# Tuning a minibinder against a MORN repeat protein

A loop phenylalanine, with a second one right beside it, is the landmark of this site on a MORN repeat protein from Pedobacter. The binder is a helical miniprotein of 90 residues. Every structure and outcome here is computed, so stronger or weaker binding describes a modelled interface that no experiment has tested.

Target sequence (possibly one domain of the protein): MKGYRLNILAALLIGSVAAHAQNNKSADGIYHNADDFKNQKVAEELGSGDKLQTNRFFGGSQVKVVRDGQRNTLAKDDLFGYRQNGKDYRFYKNGEYQIADTAGFYLYKRNEFTAGRKGQVPQTVYYFSKSATSPLLKLTIGNLNKEYQEETNFRYALMDYFKTDAQLANYDAQLKTYQLKYIYAQHSKPAVAK

Starting binder: MLDISNMTEEEIEKEYLRLISSEMYKIIKEAENNGDGEEEAQKKLFEKGKELLKKMTPEERKMFLKYFRKFAEFFGFEDEFDEFLKSLKN

Predicted structure:
């Protein structure tokens, strides 16, 4: 009996350490709505051997969930997004957009083909939305000015600090945030995200 | 293929990614024009990859596959790329 009790305690301690090592991240899975995302609560939680099959490159209107050997196909239009490998994604018009930062407003990125000097090249393209459920817009100085017309101090700071749309995605390694997010925080009264 | 004798590692990476992107974009456009589903387009992508590899030296194949993997990671189809690699051992 003592040998079984000791092994059980060792197994519980191992399980506790594993749970503690993953305590700040949910498992892979689906977000059915924006509230589930905001609460970091995945539905269809995926364990070992389960799969979430997305196709960020080829598109499509559906995602596939393989769970306990059963394949289910879900429409992107019925879902908010998903979590995969520690990254969160929002569905929007069948696109899959990685959520990069939610402070003040939502910042997204997506890997796409863009026109280059010798043809199409892969590039990370940035997007934003004012909330988890508002439309995604391409991250441009023009779109930011339109969406934040009532925030005059922010718009002036935006145009003073950023001269090109590409600069809007600049990340500051010392501040550990996007320069745009820092500027927004300094010149706006951020609402509490809900 | 690319003449890399006078190129830096960064230049080599950029040129291979451009080559791969050019071929992949053509396949995607053709798939859209043909009404191909995403699985059919993906199969054509990897079939084109096999075709290109046949035209390469062993060293060129090594470089191509290195950057094809980076391309797959960038676009999120690593699992399918690993299946493709397994198919090449035959």
């Amino acid at each position: 009996m003592k040998g079984y009790r000791l092994n059980i305690l060792a197994a519980l301690l191992i399980g506790s350490v594993a749970a503690h090592a993953q305590n700040n991240k949910s498992a892979d899975g689906i977000y059915h709505n924006a509230d589930d995302f905001k609460n970091q609560k995945v539905a269809e939680e995926l364990g070992s051997g389960d799969k979430l099959q997305t196709n960020r490159f080829f598109g499509g209107s559906q995602v596939k969930v393989v769970r306990d050997g059963q394949r289910n196909t879900l429409a992107k239009d019925d879902l908010f997004g998903y979590r995969q490998n520690g990254k969160d994604y929002r569905f929007y018009k069948n696109g899959e957009y990685q959520i990069a930062d939610t402070a003040g407003f939502y910042l997204y990125k997506r890997n796409e083909f863009t026109a280059g000097r010798k043809g199409q090249v892969p590039q990370t393209v940035y997007y934003f939305s004012k909330s988890a459920t508002s439309p995604l817009l391409k991250l441009t100085i023009g779109n930011l000015n339109k969406e934040y017309q009532e925030e005059t101090n922010f718009r002036y700071a935006l145009m003073d600090y950023f001269k090109t749309d590409a600069q809007l995605a600049n990340y500051d390694a010392q501040l550990k945030t996007y320069q745009l997010k820092y500027i927004y925080a300094q010149h706006s009264k951020p609402a509490v995200a809900k | 293929m690319l003449d890399i004798s006078n190129m830096t590692e960064e230049e080599i990476e950029k040129e291979y990614l451009r080559l791969i992107s050019s071929e992949m974009y053509k396949i995607i456009k053709e798939a859209e024009n043909n009404g191909d589903g995403e699985e059919e387009a993906q199969k054509k992508l990897f079939e084109k990859g096999k075709e290109l590899l046949k035209k390469m030296t062993p060293e060129e194949r090594k470089m191509f596959l290195k950057y094809f993997r980076k391309f797959a990671e960038f676009f999120g189809f690593e699992d399918e790329f690993d299946e493709f690699l397994k198919s090449l051992k035959n």

The landmark is target F57, next to F58. Nearby, target strands carry F113 and P122, with K118 in the loop between them. Each mutant is built on and compared with the reference, the best design so far. Mutations always refer to the binder.

## 1. I28L

With I28L in helix 1, predicted binding is stronger. Isoleucine lies against target F57, F58 and F113. Leucine keeps F57 and F113, and binder L45 now reaches F57 too. The two side chains are the same size, so the benefit probably comes from shape, with leucine's more distant branch fitting better among the rings. L28 joins the reference.

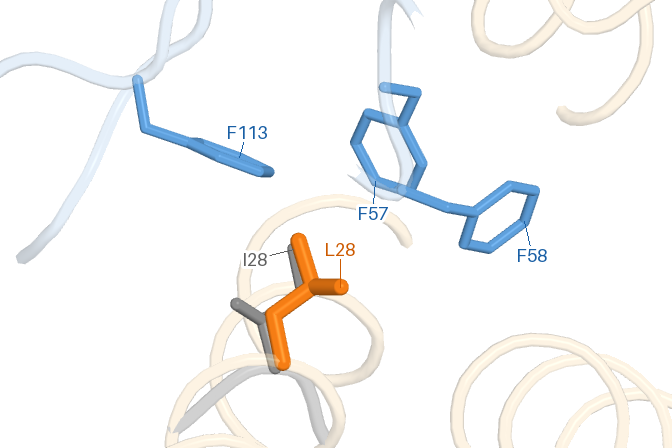
I28L near target F57, F58 and F113, with the old side chain gray, the new one orange and target residues blue. Each close-up shows one of several predicted models, with close polar atoms joined by dashes; a bond that most other predictions lack is treated as absent in the text.

## 2. A41R

A41R, in helix 2, is expected to enhance affinity. In the reference, alanine makes no consistent contact with the target, whereas arginine is long enough to hydrogen bond to the backbone of target F58. Extra reach toward this loop is a plausible explanation, and R41 is carried forward.

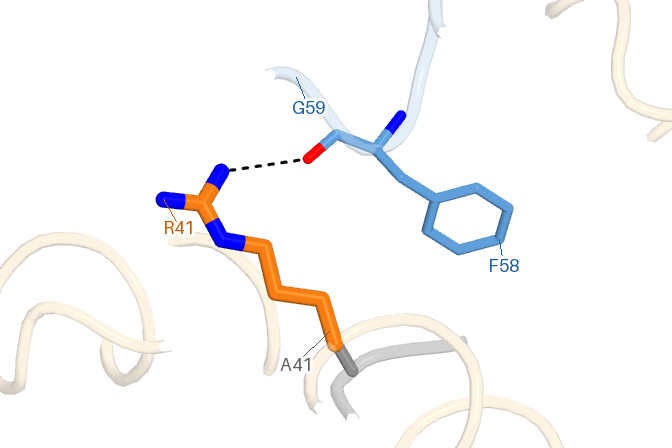
A41R beside target F58 and G59.

## 3. S21H

Predicted binding is far weaker for S21H in helix 1. Serine only grazes target F113, Q120 and P122, and with histidine the binder has no reliably modelled placement. That leaves no new contacts to interpret, though a ring may simply need more room than is available. The reference keeps serine.

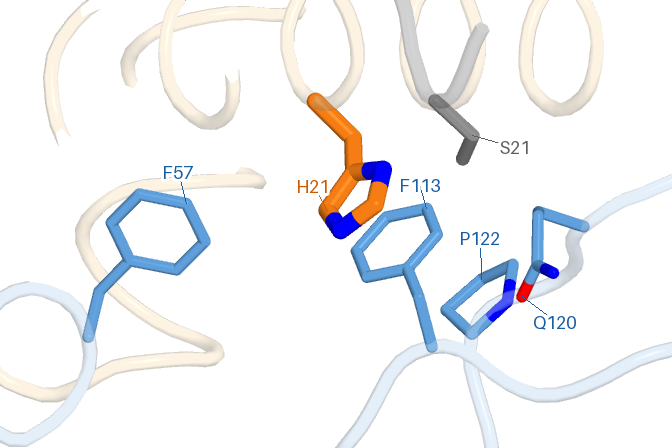
S21H with target F57, F113, Q120 and P122.

## 4. R18E

Reversing a charge in helix 1 with R18E gives stronger predicted binding. Arginine rests against target K118, putting like charges together. Glutamate still touches K118, reaches V121 and hydrogen bonds to the backbone of K118 and G119.

Around it, binder E15 forms a salt bridge with K118, L17 meets P122 and S21 meets Q120, although binder E39 loses its bridge to K64. An acid probably suits this basic loop because it both removes repulsion and accepts bonds from backbone NH groups. The mutant becomes the reference.

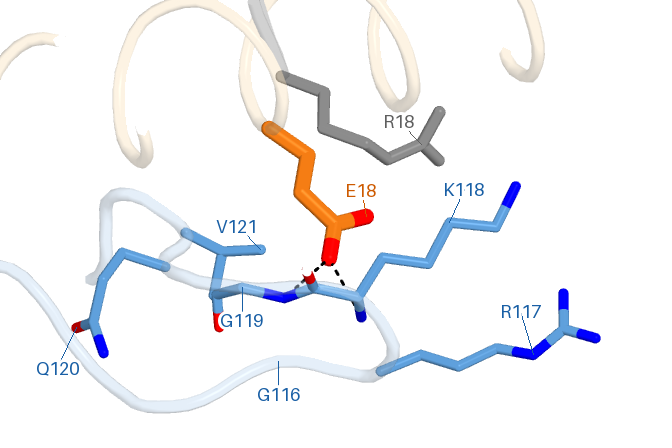
R18E alongside the target stretch from G116 to V121.

## 5. F75I

F75I, in helix 3, is expected to reduce affinity sharply. Phenylalanine spans target F57, N111, E112, F113 and P122, and isoleucine retains only F57. The binder shifts, with its Y25 and K29 meeting F58 while E18 loses its bond to G119. Hydrophobicity alone seems insufficient here, since the broad ring links the target's phenylalanine loop to its strands. F75 stays.

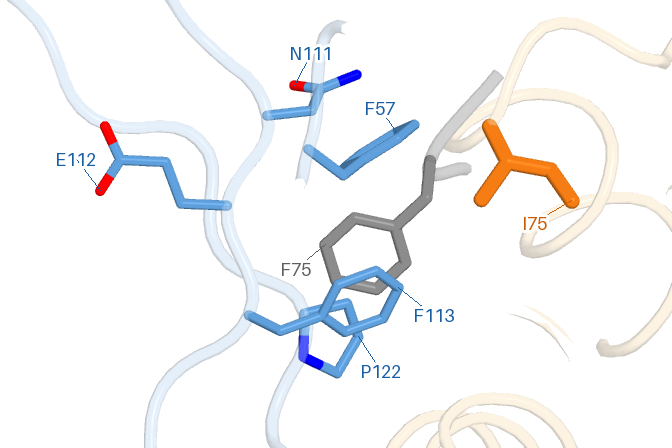
F75I among target F57, N111, E112, F113 and P122.

## 6. S21W

Tryptophan in helix 1, S21W, makes predicted binding much weaker. Serine now sits against target F113, Q120 and V121, while tryptophan touches F113 and P122. Binder E15 and E18 lose their polar links to K118, and L17 leaves P122. A new salt bridge from binder E78 to R56 does not make up the difference. The large ring probably props the helix away from the K118 loop, and it is not kept.

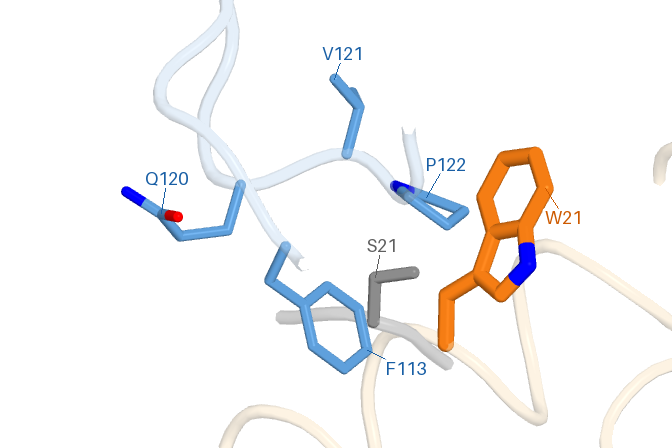
S21W with target F113, Q120, V121 and P122.

## 7. L2I

L2I leaves predicted binding essentially unchanged. Neither side chain engages the target from this loop at the binder's N terminus. The salt bridge between binder E39 and target K64 reappears without evident benefit, and the reference remains as it is.

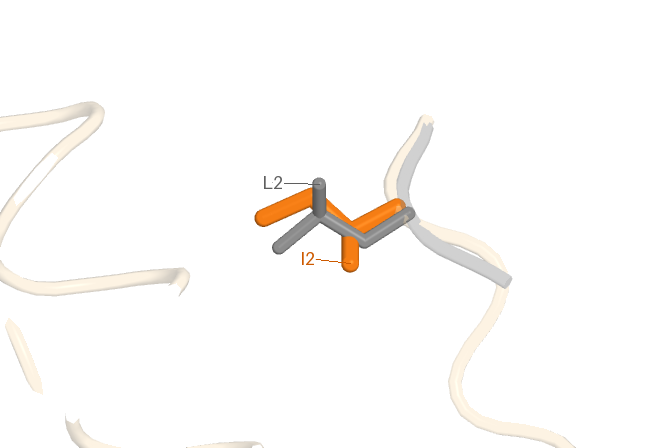
L2I, with no target residue near enough to be drawn.

## 8. E15L/E38R/R41A

Combining E15L in helix 1 with E38R/R41A in helix 2 is expected to reduce affinity greatly. L15 gives up the salt bridge to target K118. R38 trades glutamate's hydrogen bond to N55 and salt bridge to K64 for a bond to the T54 backbone. A41 still touches F58 but cannot bond to its backbone, and binder L45 and F77 both lose that ring.

Removing acids from a lysine-rich surface is a plausible cost, as is undoing A41R, but the blame cannot be divided among the mutations. None is retained.

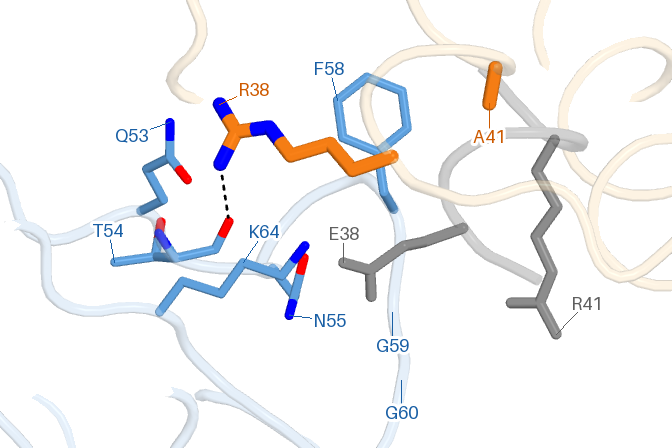
E38R and R41A near target Q53, T54, N55, F58, G59, G60 and K64.

## 9. R41K

Predicted binding holds about level with R41K in helix 2. Arginine lies against target F58 and bonds to its backbone, whereas lysine only brushes it. That hydrogen bond therefore looks dispensable. The earlier gain over alanine may reflect the length or charge that both residues share, though the contacts do not settle it. R41 remains.

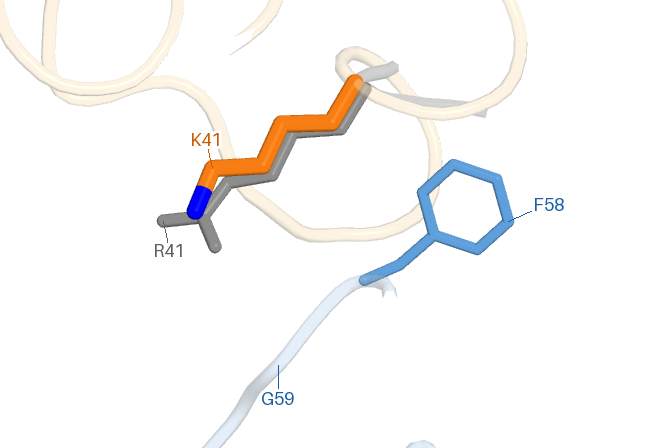
R41K beside target F58 and G59.

## 10. S21Y

S21Y in helix 1 yields far weaker predicted binding. Like tryptophan, tyrosine keeps target F113 and adds P122 at the expense of Q120 and V121. Again binder E15 and E18 lose their polar links to K118, and L17 loses P122. The repeated pattern suggests crowding, with a ring here costing its neighbours their contacts. Serine stays.

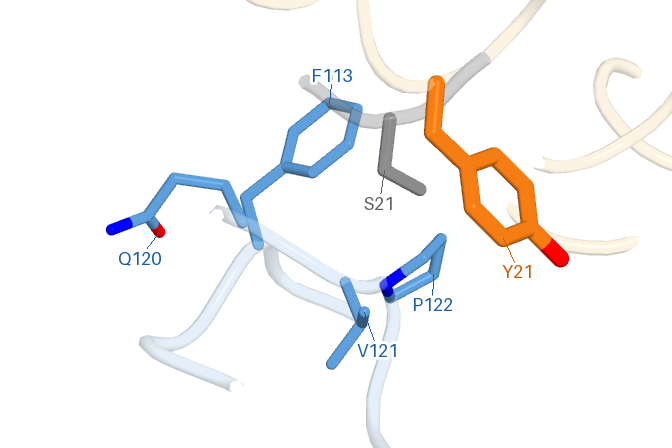
S21Y with target F113, Q120, V121 and P122.

## 11. S22T/F77I

Together, S22T in helix 1 and F77I in helix 4 are expected to enhance affinity. Threonine preserves serine's hydrogen bond to the target Q120 backbone and adds contact with G119, plausibly through its extra methyl group. Isoleucine touches F57 and F58 just as phenylalanine does, so position 77 does not appear to need a ring. Either mutation could be responsible, and both enter the reference.

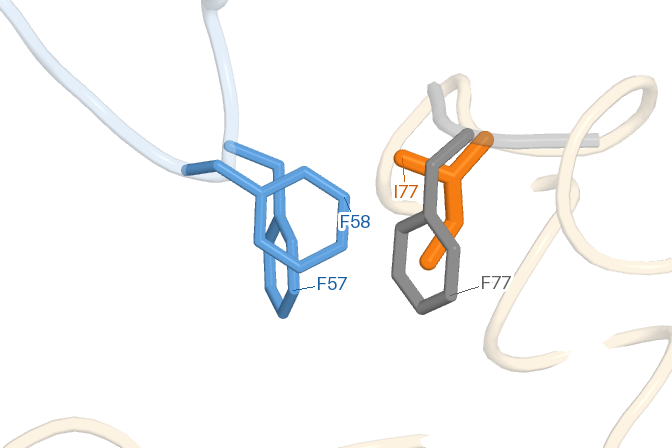
F77I against target F57 and F58.

## 12. F71P

Putting proline into helix 3 with F71P leaves predicted binding much weaker. Phenylalanine lies against target F57 and F113, and proline holds neither. The binder moves, making new contacts with target I14, H20 and K87, while binder E15 loses K118 and E38 loses N55. Proline both removes the ring and lacks the backbone NH that a helix normally uses, so lost packing and distortion may each contribute. F71 is retained.

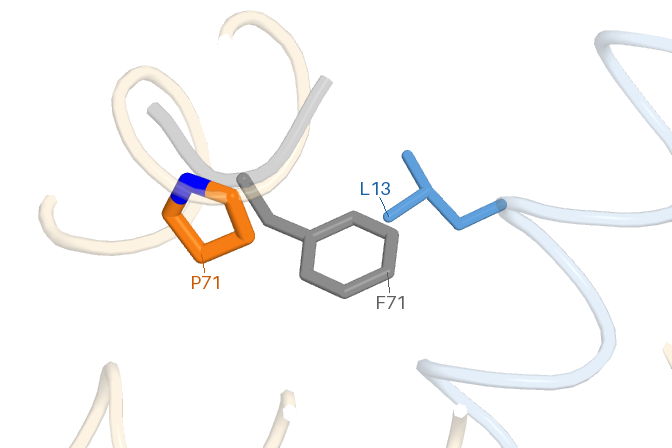
F71P near target L13, with the old binder laid onto the new pose.

## 13. L17I/E38P/G76E

Predicted binding is stronger for L17I/E38P/G76E. In helix 1, I17 keeps leucine's contact with target P122. In helix 2, P38 replaces a hydrogen bond to N55 with close packing against N55 and F58. In the loop after helix 3, glycine hardly reaches target R56, but E76 forms a salt bridge with it.

That charge pair is an appealing explanation, although no mutant tests it alone. All three mutations are carried forward.

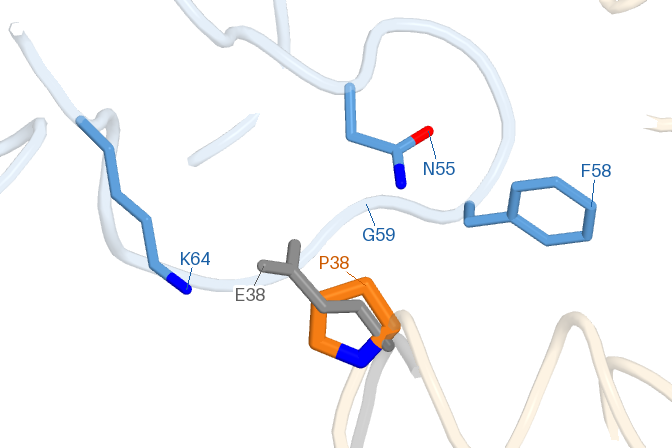
E38P near target N55, F58, G59 and K64.

## 14. L28F

L28F in helix 1 is expected to reduce affinity. Both side chains touch target F57, F58 and F113, and the mutant even adds contacts from binder M24 to F113 and from E80 to F58. The contacts thus do not explain the loss. Since leucine also outperforms isoleucine, exact shape may matter more than bulk. L28 stays.

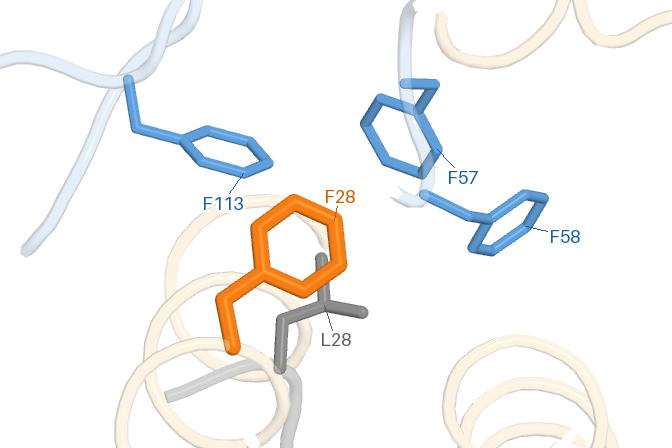
L28F among target F57, F58 and F113, with the old binder laid onto the new pose.

## 15. E15A/S21N

With E15A/S21N, both in helix 1, predicted binding is weaker. Alanine drops the salt bridge to target K118, and asparagine exchanges serine's contacts with F113, Q120 and V121 for P122. Binder I17 loses P122, and E18 loses its bonds to the backbone of R117 and K118. This resembles the other enlargements at position 21, but the missing acid could also be responsible. Neither mutation is kept.

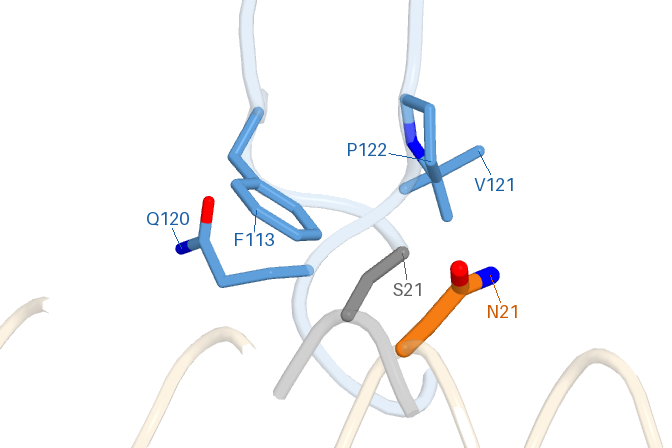
S21N with target F113, Q120, V121 and P122.

## What this target wants from a binder

The best design is mutant 13, which carries L17I/R18E/S22T/I28L/E38P/A41R/G76E/F77I. Its interface is confidently modelled, and its predicted binding is far stronger than that of the starting binder.

Final binder: MLDISNMTEEEIEKEYIELISTEMYKILKEAENNGDGPEERQKKLFEKGKELLKKMTPEERKMFLKYFRKFAEFFEIEDEFDEFLKSLKN

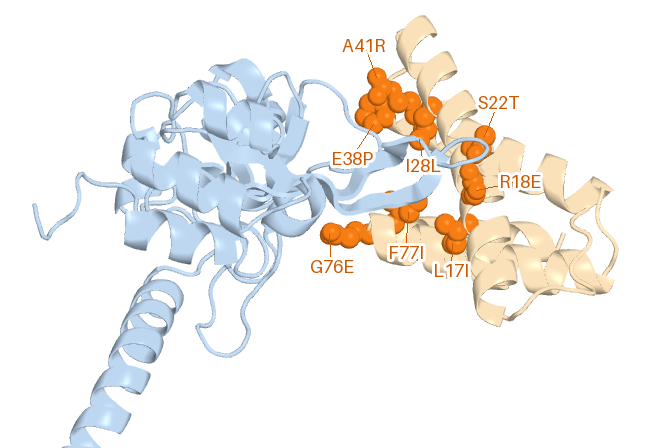
The final complex, with the target pale blue, the binder pale orange and side chains that differ from the start as orange spheres.

The predictions favor a closely fitted hydrophobic surface around target F57, F58 and F113. On the binder, that means phenylalanine at 71 and 75, leucine at 28, and a hydrophobic residue at 77, where isoleucine serves. Binder Y25, L45 and F74 complete this surface but are never varied. Arginine or lysine suits position 41, beside F58.

Toward the target's basic loops, the predictions favor acids. The clearest case is binder E18 at the K118 loop, while E15 and E76, paired with K118 and R56, are only tested alongside other mutations. Position 21 does best as a small serine, and serine or threonine at 22 bonds to the Q120 backbone.

The changes to avoid are rings at binder positions 21 and 28, a positive charge at 18, proline at 71, and trading the broad ring at 75 for isoleucine.